# Fitting a helical minibinder to a CoA-binding domain

How can a small protein grip a surface where greasy side chains lie among charged ones? This site, on a CoA-binding domain-containing protein from Alphaproteobacteria, posed that problem: covering its aromatic and aliphatic groups meant also accommodating the arginines and glutamates beside them. Every structure here was computed, and every verdict on binding came from a prediction rather than a measurement.

The target: MSVNHDRYDDAYLRRILRETKTIAMVGASANWNRPSYFAMKYLLDRGYRILPVNPAAAGQEIMGQKVYGSLEELPQKVDMVDIFRNSEAAGPITDAAIEHGAKVVWMQLGVRNDAAAERAEKAGLKVVMNRCPKIEHSRLSGTIEWHGIASGVISSKKRAL

The starting binder, 63 residues long: PYDSGVSHEDYDRLFAYFKKKFQRMSAEADRKGTTKEEFLRQYADHERQFNEAYEELVERARQ

Here is the predicted structure of the unmutated complex.
Amino acid sequence: MSVNHDRYDDAYLRRILRETKTIAMVGASANWNRPSYFAMKYLLDRGYRILPVNPAAAGQEIMGQKVYGSLEELPQKVDMVDIFRNSEAAGPITDAAIEHGAKVVWMQLGVRNDAAAERAEKAGLKVVMNRCPKIEHSRLSGTIEWHGIASGVISSKKRAL
Amino acid sequence: PYDSGVSHEDYDRLFAYFKKKFQRMSAEADRKGTTKEEFLRQYADHERQFNEAYEELVERARQ
């Protein structure tokens, strides 16, 4: 089945986010003014297990999570590898995700590598490119309408997919 | 399954606007030495503005 990587169906993204429990965040930053900080915070708050991966920060902690130097050092298989590196670096990281046995490769905003996506899909992985799992989860979970009411009020109450 | 009625084009346009806004906020924080506490307040306001704009798109799509 060919996936259109320019426009994803909501069902495709929702299934990925519902089936994912553990996420390796490659390129996660401890800098609180970077996008990975807010994505990590959001996903932890929603019950995902996050394993940050950054060779330069191995052994440190981000939001109480131990940082690993590589996917091979992870204490468990992850469902998703979320890539916060540039599009060229996403190539070898995708290959490492395939070798690790991940189910999903998710390339962050501004990250796209069609050749790597093709390799991952041939290996049976699902791929999302140029999207943020925080943004998509927020959008998809905020769409639960009870009798047509989308309140428009931003609630601190966490919502399920 | 939920369907907001918001087109992919409207969503992408809204997202691109707020992405650029965040990039400017982040760069300014680095330049001015914005404290973490102040940046998190700016981020909360940024997220509120995005959600309000998205809800306006949802409301418009229902008309």
């Amino acid at each position: 089945m060919s996936v259109n990587h320019d426009r994803y169906d909501d069902a495709y993204l929702r299934r990925i986010l519902r089936e994912t429990k553990t996420i390796a965040m490659v390129g996660a930053s401890a800098n609180w003014n970077r996008p990975s900080y807010f994505a990590m915070k959001y996903l932890l708050d929603r019950g995902y297990r996050i394993l940050p991966v950054n060779p330069a920060a191995a052994g440190q902690e981000i939001m109480g999570q131990k940082v690993y130097g590589s996917l091979e050092e992870l204490p468990q298989k992850v469902d998703m590898v979320d890539i916060f590196r540039n599009s060229e670096a996403a190539g070898p990281i995708t290959d490492a995700a395939i070798e690790h046995g991940a189910k999903v490769v998710w390339m962050q905003l501004g990250v796209r590598n069609d050749a790597a996506a093709e390799r991952a899909e041939k290996a049976g992985l699902k791929v999302v490119m140029n999207r943020c799992p925080k943004i998509e989860h927020s959008r998809l979970s905020g769409t639960i309408e009870w009798h047509g009411i989308a309140s428009g009020v931003i609630s601190s109450k966490k919502r399920a997919l | 399954p939920y369907d907001s009625g918001v087109s992919h084009e409207d969503y992408d346009r809204l997202f691109a606007y707020f992405k650029k806004k965040f990039q400017r906020m982040s760069a300014e924080a680095d330049r001015k030495g914005t404290t973490k506490e102040e940046f998190l307040r700016q981020y909360a306001d940024h997220e509120r503005q995005f959600n309000e704009a998205y809800e306006e798109l949802v409301e418009r799509a229902r008309q």

The binder laid two helices against the target. Each mutant was made from the best design so far and compared with it.

## Glu9Asp and Arg62Lys

In helix 1, the binder's Glu9 formed a salt bridge with target Arg7, while Arg62 in helix 2 had no lasting partner. Replacing both left predicted binding about the same, so the starting design stayed. The pose shifted and the bridge disappeared, plausibly because aspartate is one carbon shorter.

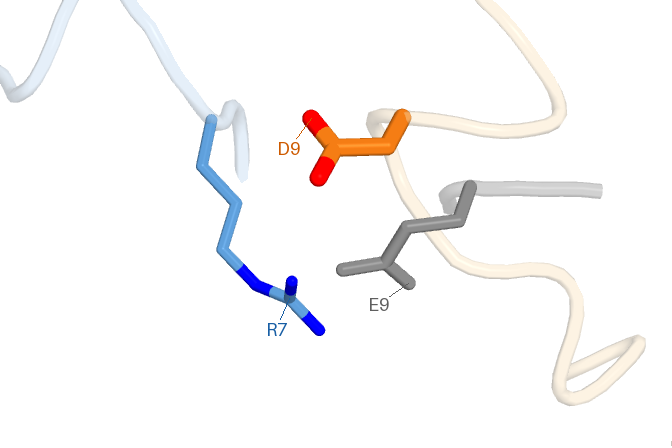
Glu9Asp beside target Arg7, with the old side chain gray, the new one orange and the target blue. Here and below, any dashes link polar atoms that lie close in one sampled model; only those that persist from model to model count as bonds in the text.

## Lys36Leu and Glu55Asp

In helix 2, Lys36 lay against target Trp32 and hydrogen-bonded to Tyr37, and Glu55 grazed target Ala150. The modelled interaction got much weaker, and no reliable pose emerged. Leucine's side chain cannot hydrogen-bond, which may have mattered, though the two mutations were not separated.

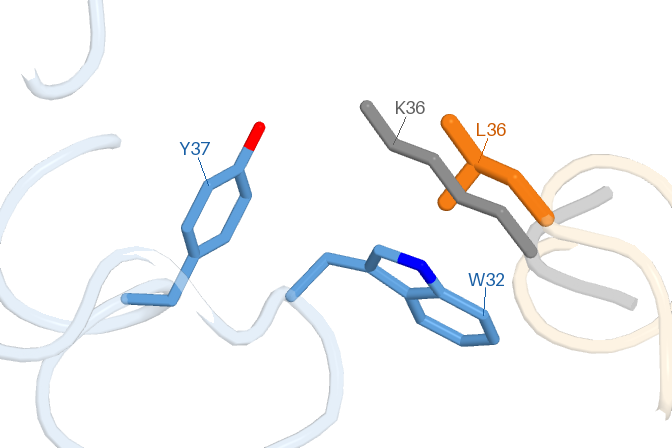
Lys36Leu with target Trp32 and Tyr37.

## Phe15Tyr and Phe22Ala

Now consider two rings on helix 1: Phe15 covered target Leu109 and Ile135, and Phe22 met target Arg34, Pro35 and Phe38. This pair of mutations was predicted to impair binding severely. The binder could not be placed with confidence; losing one ring or adding a hydroxyl to the other could each have spoiled hydrophobic packing.

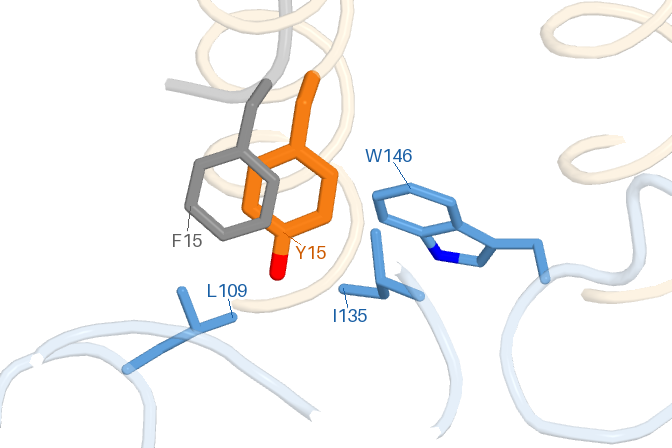
Phe15Tyr among target Leu109, Ile135 and Trp146.

## Phe22Tyr

What about simply adding a hydroxyl to the ring facing target Arg34, Pro35 and Phe38? The modelled interaction got weaker. With the pose uncertain, no contact explained why, though the polar group may have been awkward to accommodate in this version of the binder.

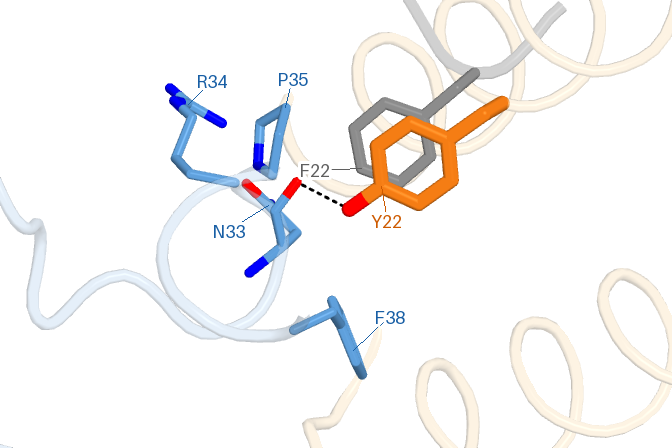
Phe22Tyr with target Asn33, Arg34, Pro35 and Phe38.

## Tyr2Leu and Ser26Leu

Tyr2, in the binder's opening loop, brushed target Arg14. Ser26, in helix 1, hydrogen-bonded to target Arg34 and Asn33, including the latter's backbone. Predicted binding fell sharply, leaving no dependable pose. The missing serine hydroxyl was a likely cause, since leucine offers no substitute.

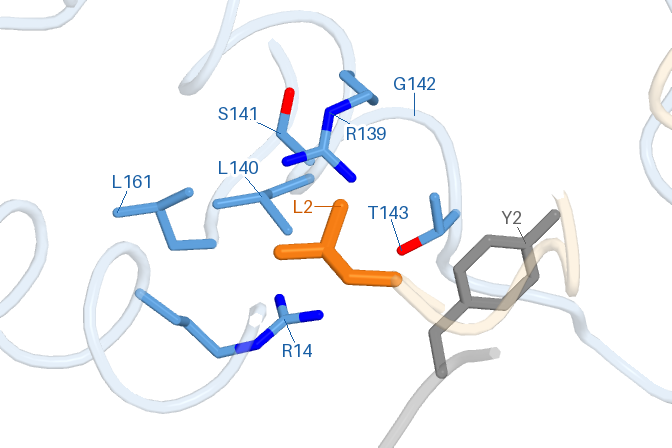
Tyr2Leu, laid onto the earlier design's pose, near target Arg14, Arg139 and Leu140.

## Arg62Lys

Here Arg62, which made no stable contact from the end of helix 2, was changed alone. The mutation was predicted to improve binding and was carried forward. Lys62 found no partner either, but the binder's distant Tyr2 gained contacts with target Asp10 and Arg139, and its Asp3 made a backbone hydrogen bond to Asp10. Nothing local explained the gain, which Glu9Asp had perhaps cancelled earlier.

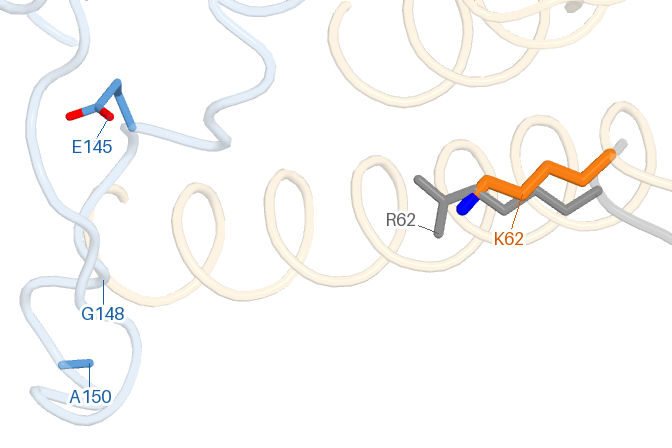
Arg62Lys with target Glu145, Gly148 and Ala150.

## His8Tyr and Lys19Met

Along helix 1, His8 rested on target Arg7 and Lys19 on target Leu109. This mutant weakened the modelled interaction. Tyr8 reached target Arg131 and Arg139, Met19 only skimmed Leu109, and the pose shifted. The binder's opening loop traded its recent contacts for others, apparently a poor exchange.

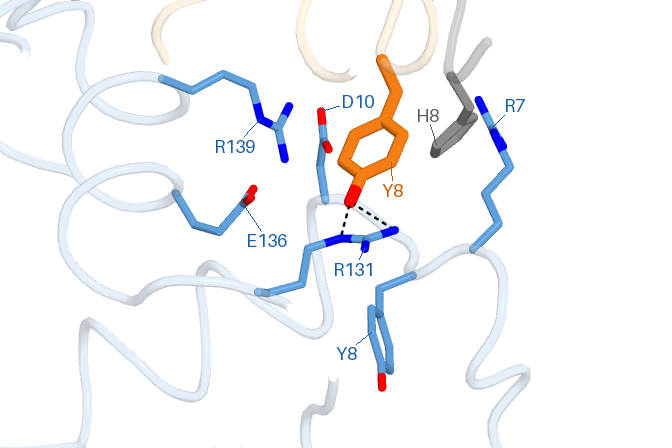
His8Tyr among target residues including Arg7, Arg131 and Arg139.

## Phe15Gly, Phe22Met, Asp30Gly and Glu55Leu

These mutations removed the helix 1 rings covering target Leu109 and Phe38, along with Asp30, which hydrogen-bonded to target Asn33 and paired with Arg34. In helix 2, Glu55 had scarcely reached target Ile144. The modelled interaction got stronger, and this became the best design so far.

Leu55 settled against target Ile144, Glu145 and Gly148. Met22 still met target Pro35 and Phe38, while the glycines offered almost no contact. New hydrophobic packing around Leu55 may have outweighed the losses, but no mutation could be credited alone.

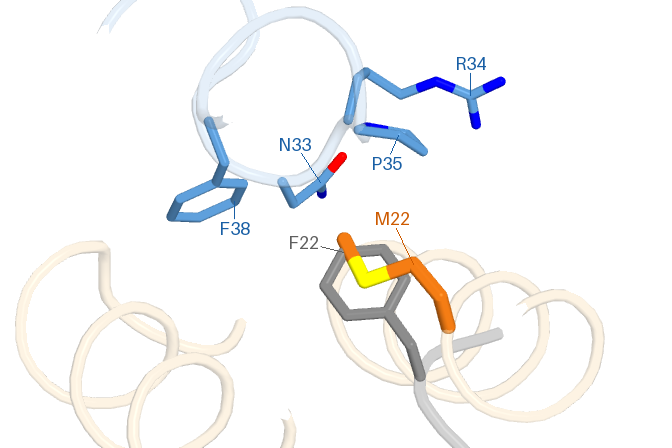
Phe22Met facing target Asn33, Arg34, Pro35 and Phe38.

## Lys36Phe

Could a ring replace the binder lysine that lay on target Trp32 and hydrogen-bonded to Tyr37? The mutation was predicted to impair binding greatly. Phe36 still touched Trp32, but the hydrogen bond was gone, and binder Met22 lost target Phe38. As the leucine mutant had suggested, this position seemed to need lysine's polar tip as well as its hydrocarbon stem.

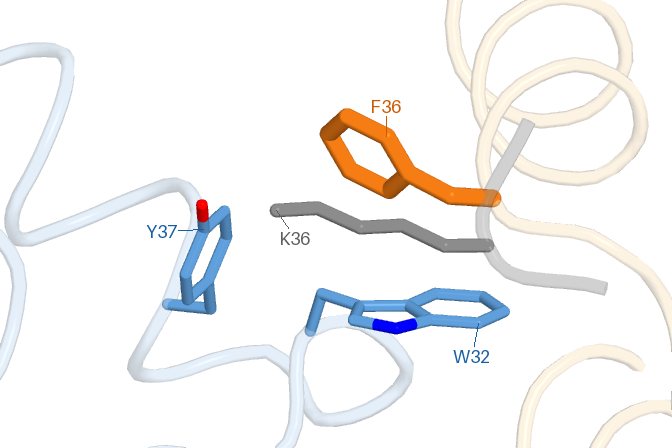
Lys36Phe beside target Trp32 and Tyr37.

## Tyr11Ile and Asn51Ser

Tyr11 in helix 1 nestled among target Arg131, Glu136 and Arg139, hydrogen-bonding to the last two, and Asn51 in helix 2 touched target Ile144. The modelled interaction became far weaker, with no trustworthy pose. Isoleucine lacks tyrosine's reach and hydroxyl, a plausible explanation, although shortening residue 51 may have contributed.

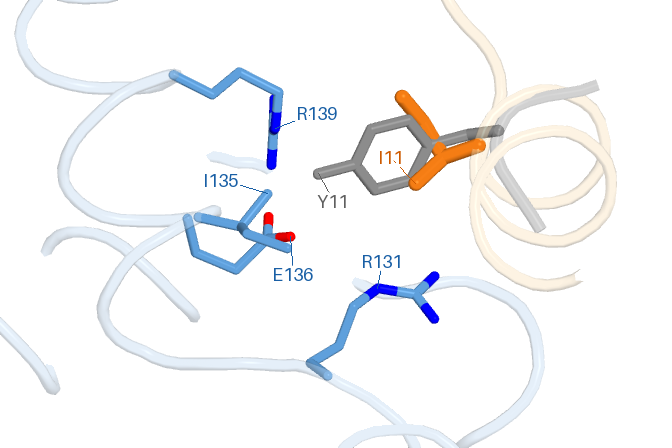
Tyr11Ile, laid onto the earlier design's pose, with target Arg131, Ile135, Glu136 and Arg139.

## Tyr2Leu and Met22Phe

The loop's Tyr2 now touched target Asp10 and Arg139 and hydrogen-bonded to Arg131, while Met22 lay on target Pro35 and Phe38. Predicted binding improved, and both mutations were kept. Leu2 preserved the packing without the hydrogen bond, and Phe22 added target Asn33 and Arg34, so the broader ring may have filled the patch better. The result also pointed to Ser26Leu as the trouble in the earlier Tyr2Leu mutant.

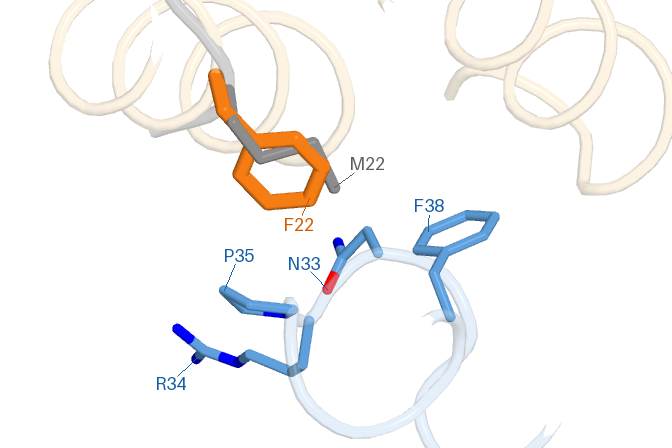
Met22Phe against target Asn33, Arg34, Pro35 and Phe38.

## Gly15Leu and Gly30Asp

Of these two helix 1 glycines, Gly15 just reached target Leu109 and Gly30 had no regular partner. Replacing them strengthened the modelled interaction, giving a new best design so far. Leu15 fitted against target Leu109, Arg131 and Ile135, while binder Asp30 and Ser26 both regained polar bonds to target Asn33 and Arg34. Either mutation could have helped, and removing flexible glycines may also have steadied the helix.

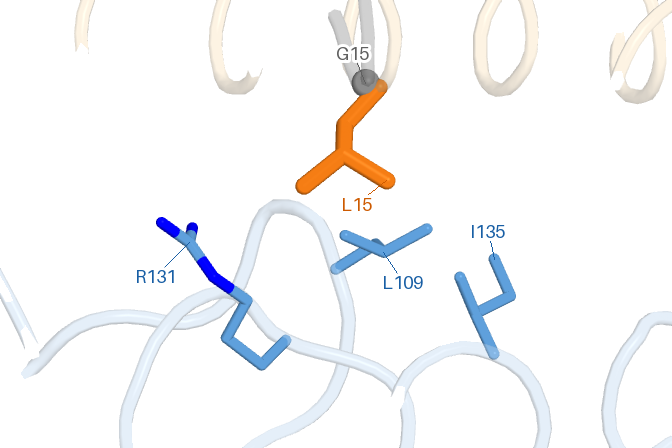
Gly15Leu with target Leu109, Arg131 and Ile135.

## Asp12Asn and Phe22Tyr

Asp12 in helix 1 formed a salt bridge with target Arg131, and Phe22 spanned target Asn33, Arg34, Pro35 and Phe38. Predicted binding hardly changed, and the mutant was set aside. Asn12 hydrogen-bonded to target Arg131 and the Asp6 backbone, and Tyr22 to the backbone of target Asn33. Tyrosine's earlier cost therefore seemed to depend on the surrounding sequence.

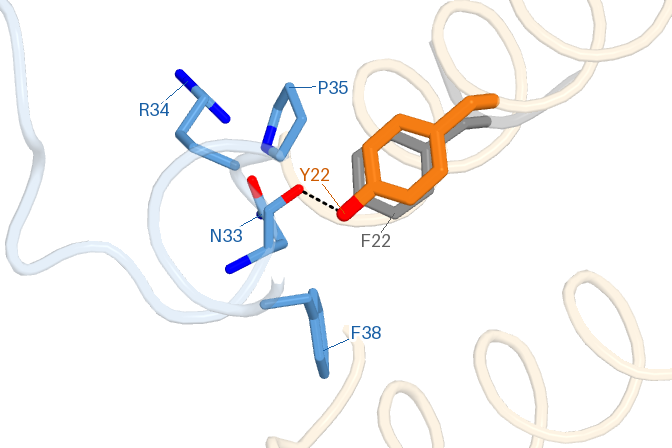
Phe22Tyr beside target Asn33, Arg34, Pro35 and Phe38.

## Ser26Leu and Asn51Asp

Ser26 again held target Asn33 and Arg34 through hydrogen bonds, and Asn51 leaned on target Ile144. The pair was predicted to impair binding. Leu26 touched target Asn33 and Pro35 without those bonds, and binder Phe22 lost Asn33 and Arg34, suggesting crowding. Asp51 kept Ile144 and added a hydrogen bond to target His147, leaving leucine the likelier culprit.

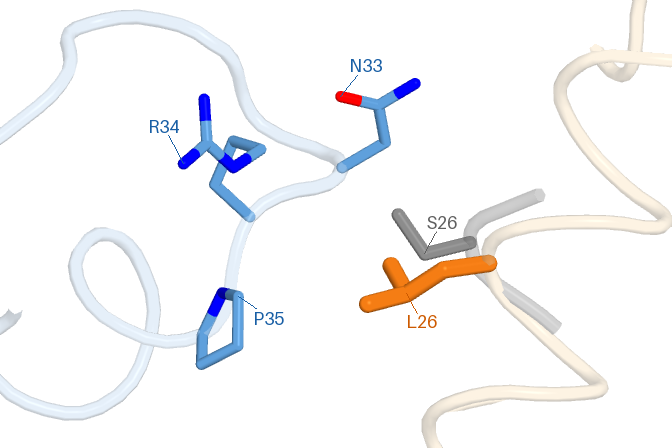
Ser26Leu with target Asn33, Arg34 and Pro35.

## Asp12Asn, Lys19Asn, Asn51Asp and Leu55Glu

Asp12 paired with target Arg131, Lys19 lay across target Leu109 and Gly110, and Asn51 and Leu55 shared target Ile144, the leucine also reaching Glu145. The modelled interaction stayed about level, so nothing was kept. Asn12 hydrogen-bonded to target Asp6 and Arg131, Asn19 retained Leu109, and both new acids lost steady contact. Either the new bonds compensated, or packing by Leu55 mattered less in this design.

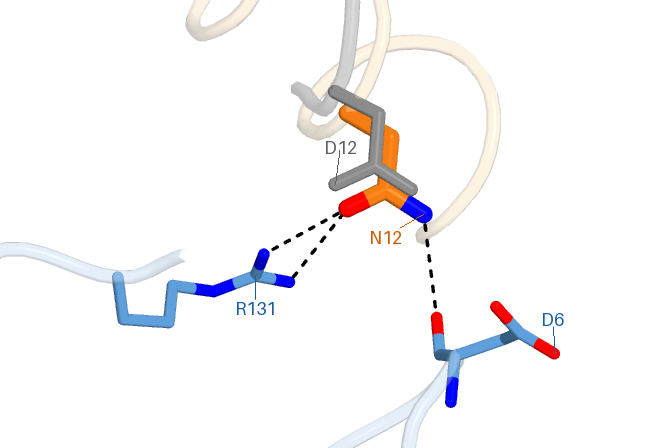
Asp12Asn with target Asp6 and Arg131.

## Phe22Trp and Phe39Leu

Phe22 and helix 2's Phe39 both touched target Asn33 and Phe38, with Phe39 also against target Trp32. The modelled interaction weakened greatly. Trp22 kept only target Pro35 and Phe38, Leu39 lost Phe38, and binder Lys36 lost its bond to target Tyr37. Enlarging one side chain while shrinking the other probably upset the fit across this patch.

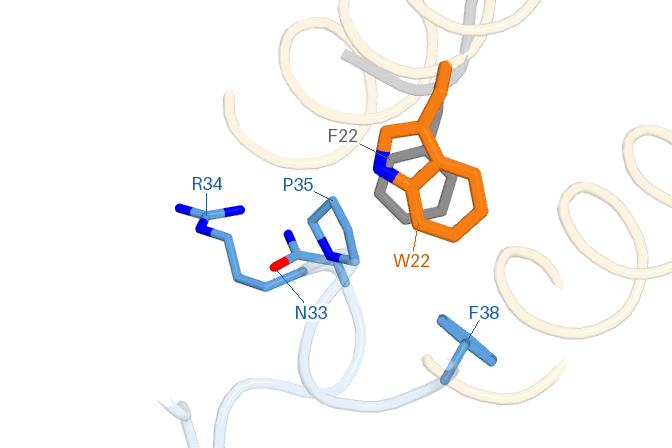
Phe22Trp facing target Asn33, Arg34, Pro35 and Phe38.

## Phe22Leu and Asn51Asp

Here the ring spanning target Asn33, Arg34, Pro35 and Phe38 became leucine, and the asparagine on target Ile144 became an acid. Predicted binding was essentially unchanged, and the best design so far stood. Leu22 touched only target Pro35, while Asp51 hydrogen-bonded to target His147, possibly making up for the lost packing.

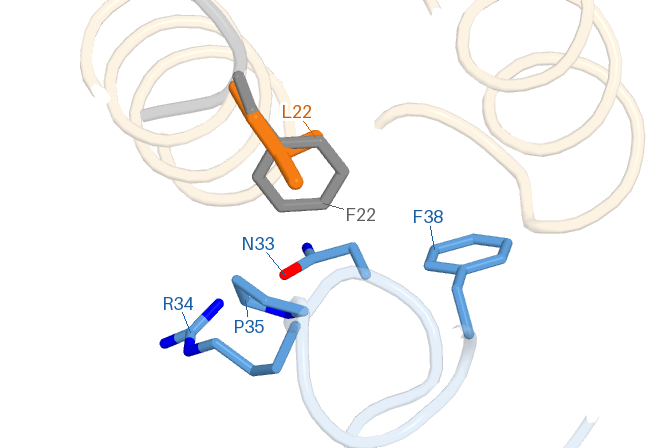
Phe22Leu with target Asn33, Arg34, Pro35 and Phe38.

## What this target wants from a binder

The best design overall came from the Gly15Leu and Gly30Asp mutant. It differed from the start by Tyr2Leu, Phe15Leu, Glu55Leu and Arg62Lys, and its predicted binding was far stronger.

Its sequence: PLDSGVSHEDYDRLLAYFKKKFQRMSAEADRKGTTKEEFLRQYADHERQFNEAYLELVERAKQ

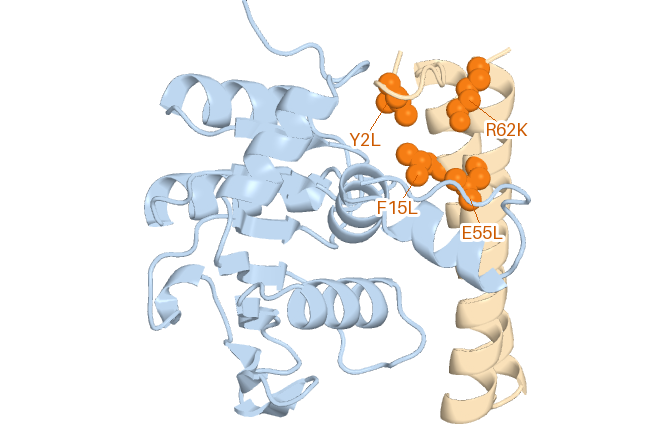
The final complex, with the target pale blue, the binder pale orange and side chains that differ from the start as orange spheres.

Around the target's Trp32 to Phe38 stretch, the predictions favored hydrophobic packing edged with polar bonds. On the binder, that meant phenylalanines at 22 and 39, a small hydrogen-bonding serine at 26, aspartate at 30 and lysine at 36. Position 22 had some latitude, accepting methionine, leucine or tyrosine alongside other mutations.

Elsewhere they favored binder Tyr11 between target Glu136 and Arg139, leucine at 15 against target Leu109 and Ile135, and, less firmly, leucine at 55 on target Ile144. Lysine at 62 helped predicted binding without a steady contact.

The predictions argued most directly against a purely hydrophobic residue at binder position 36. From combined mutations, they also disfavored leucine at 26, isoleucine at 11, alanine at 22, and tryptophan at 22 with leucine at 39. Overall, they favored covering the target's greasy patches while preserving the hydrogen bonds beside them.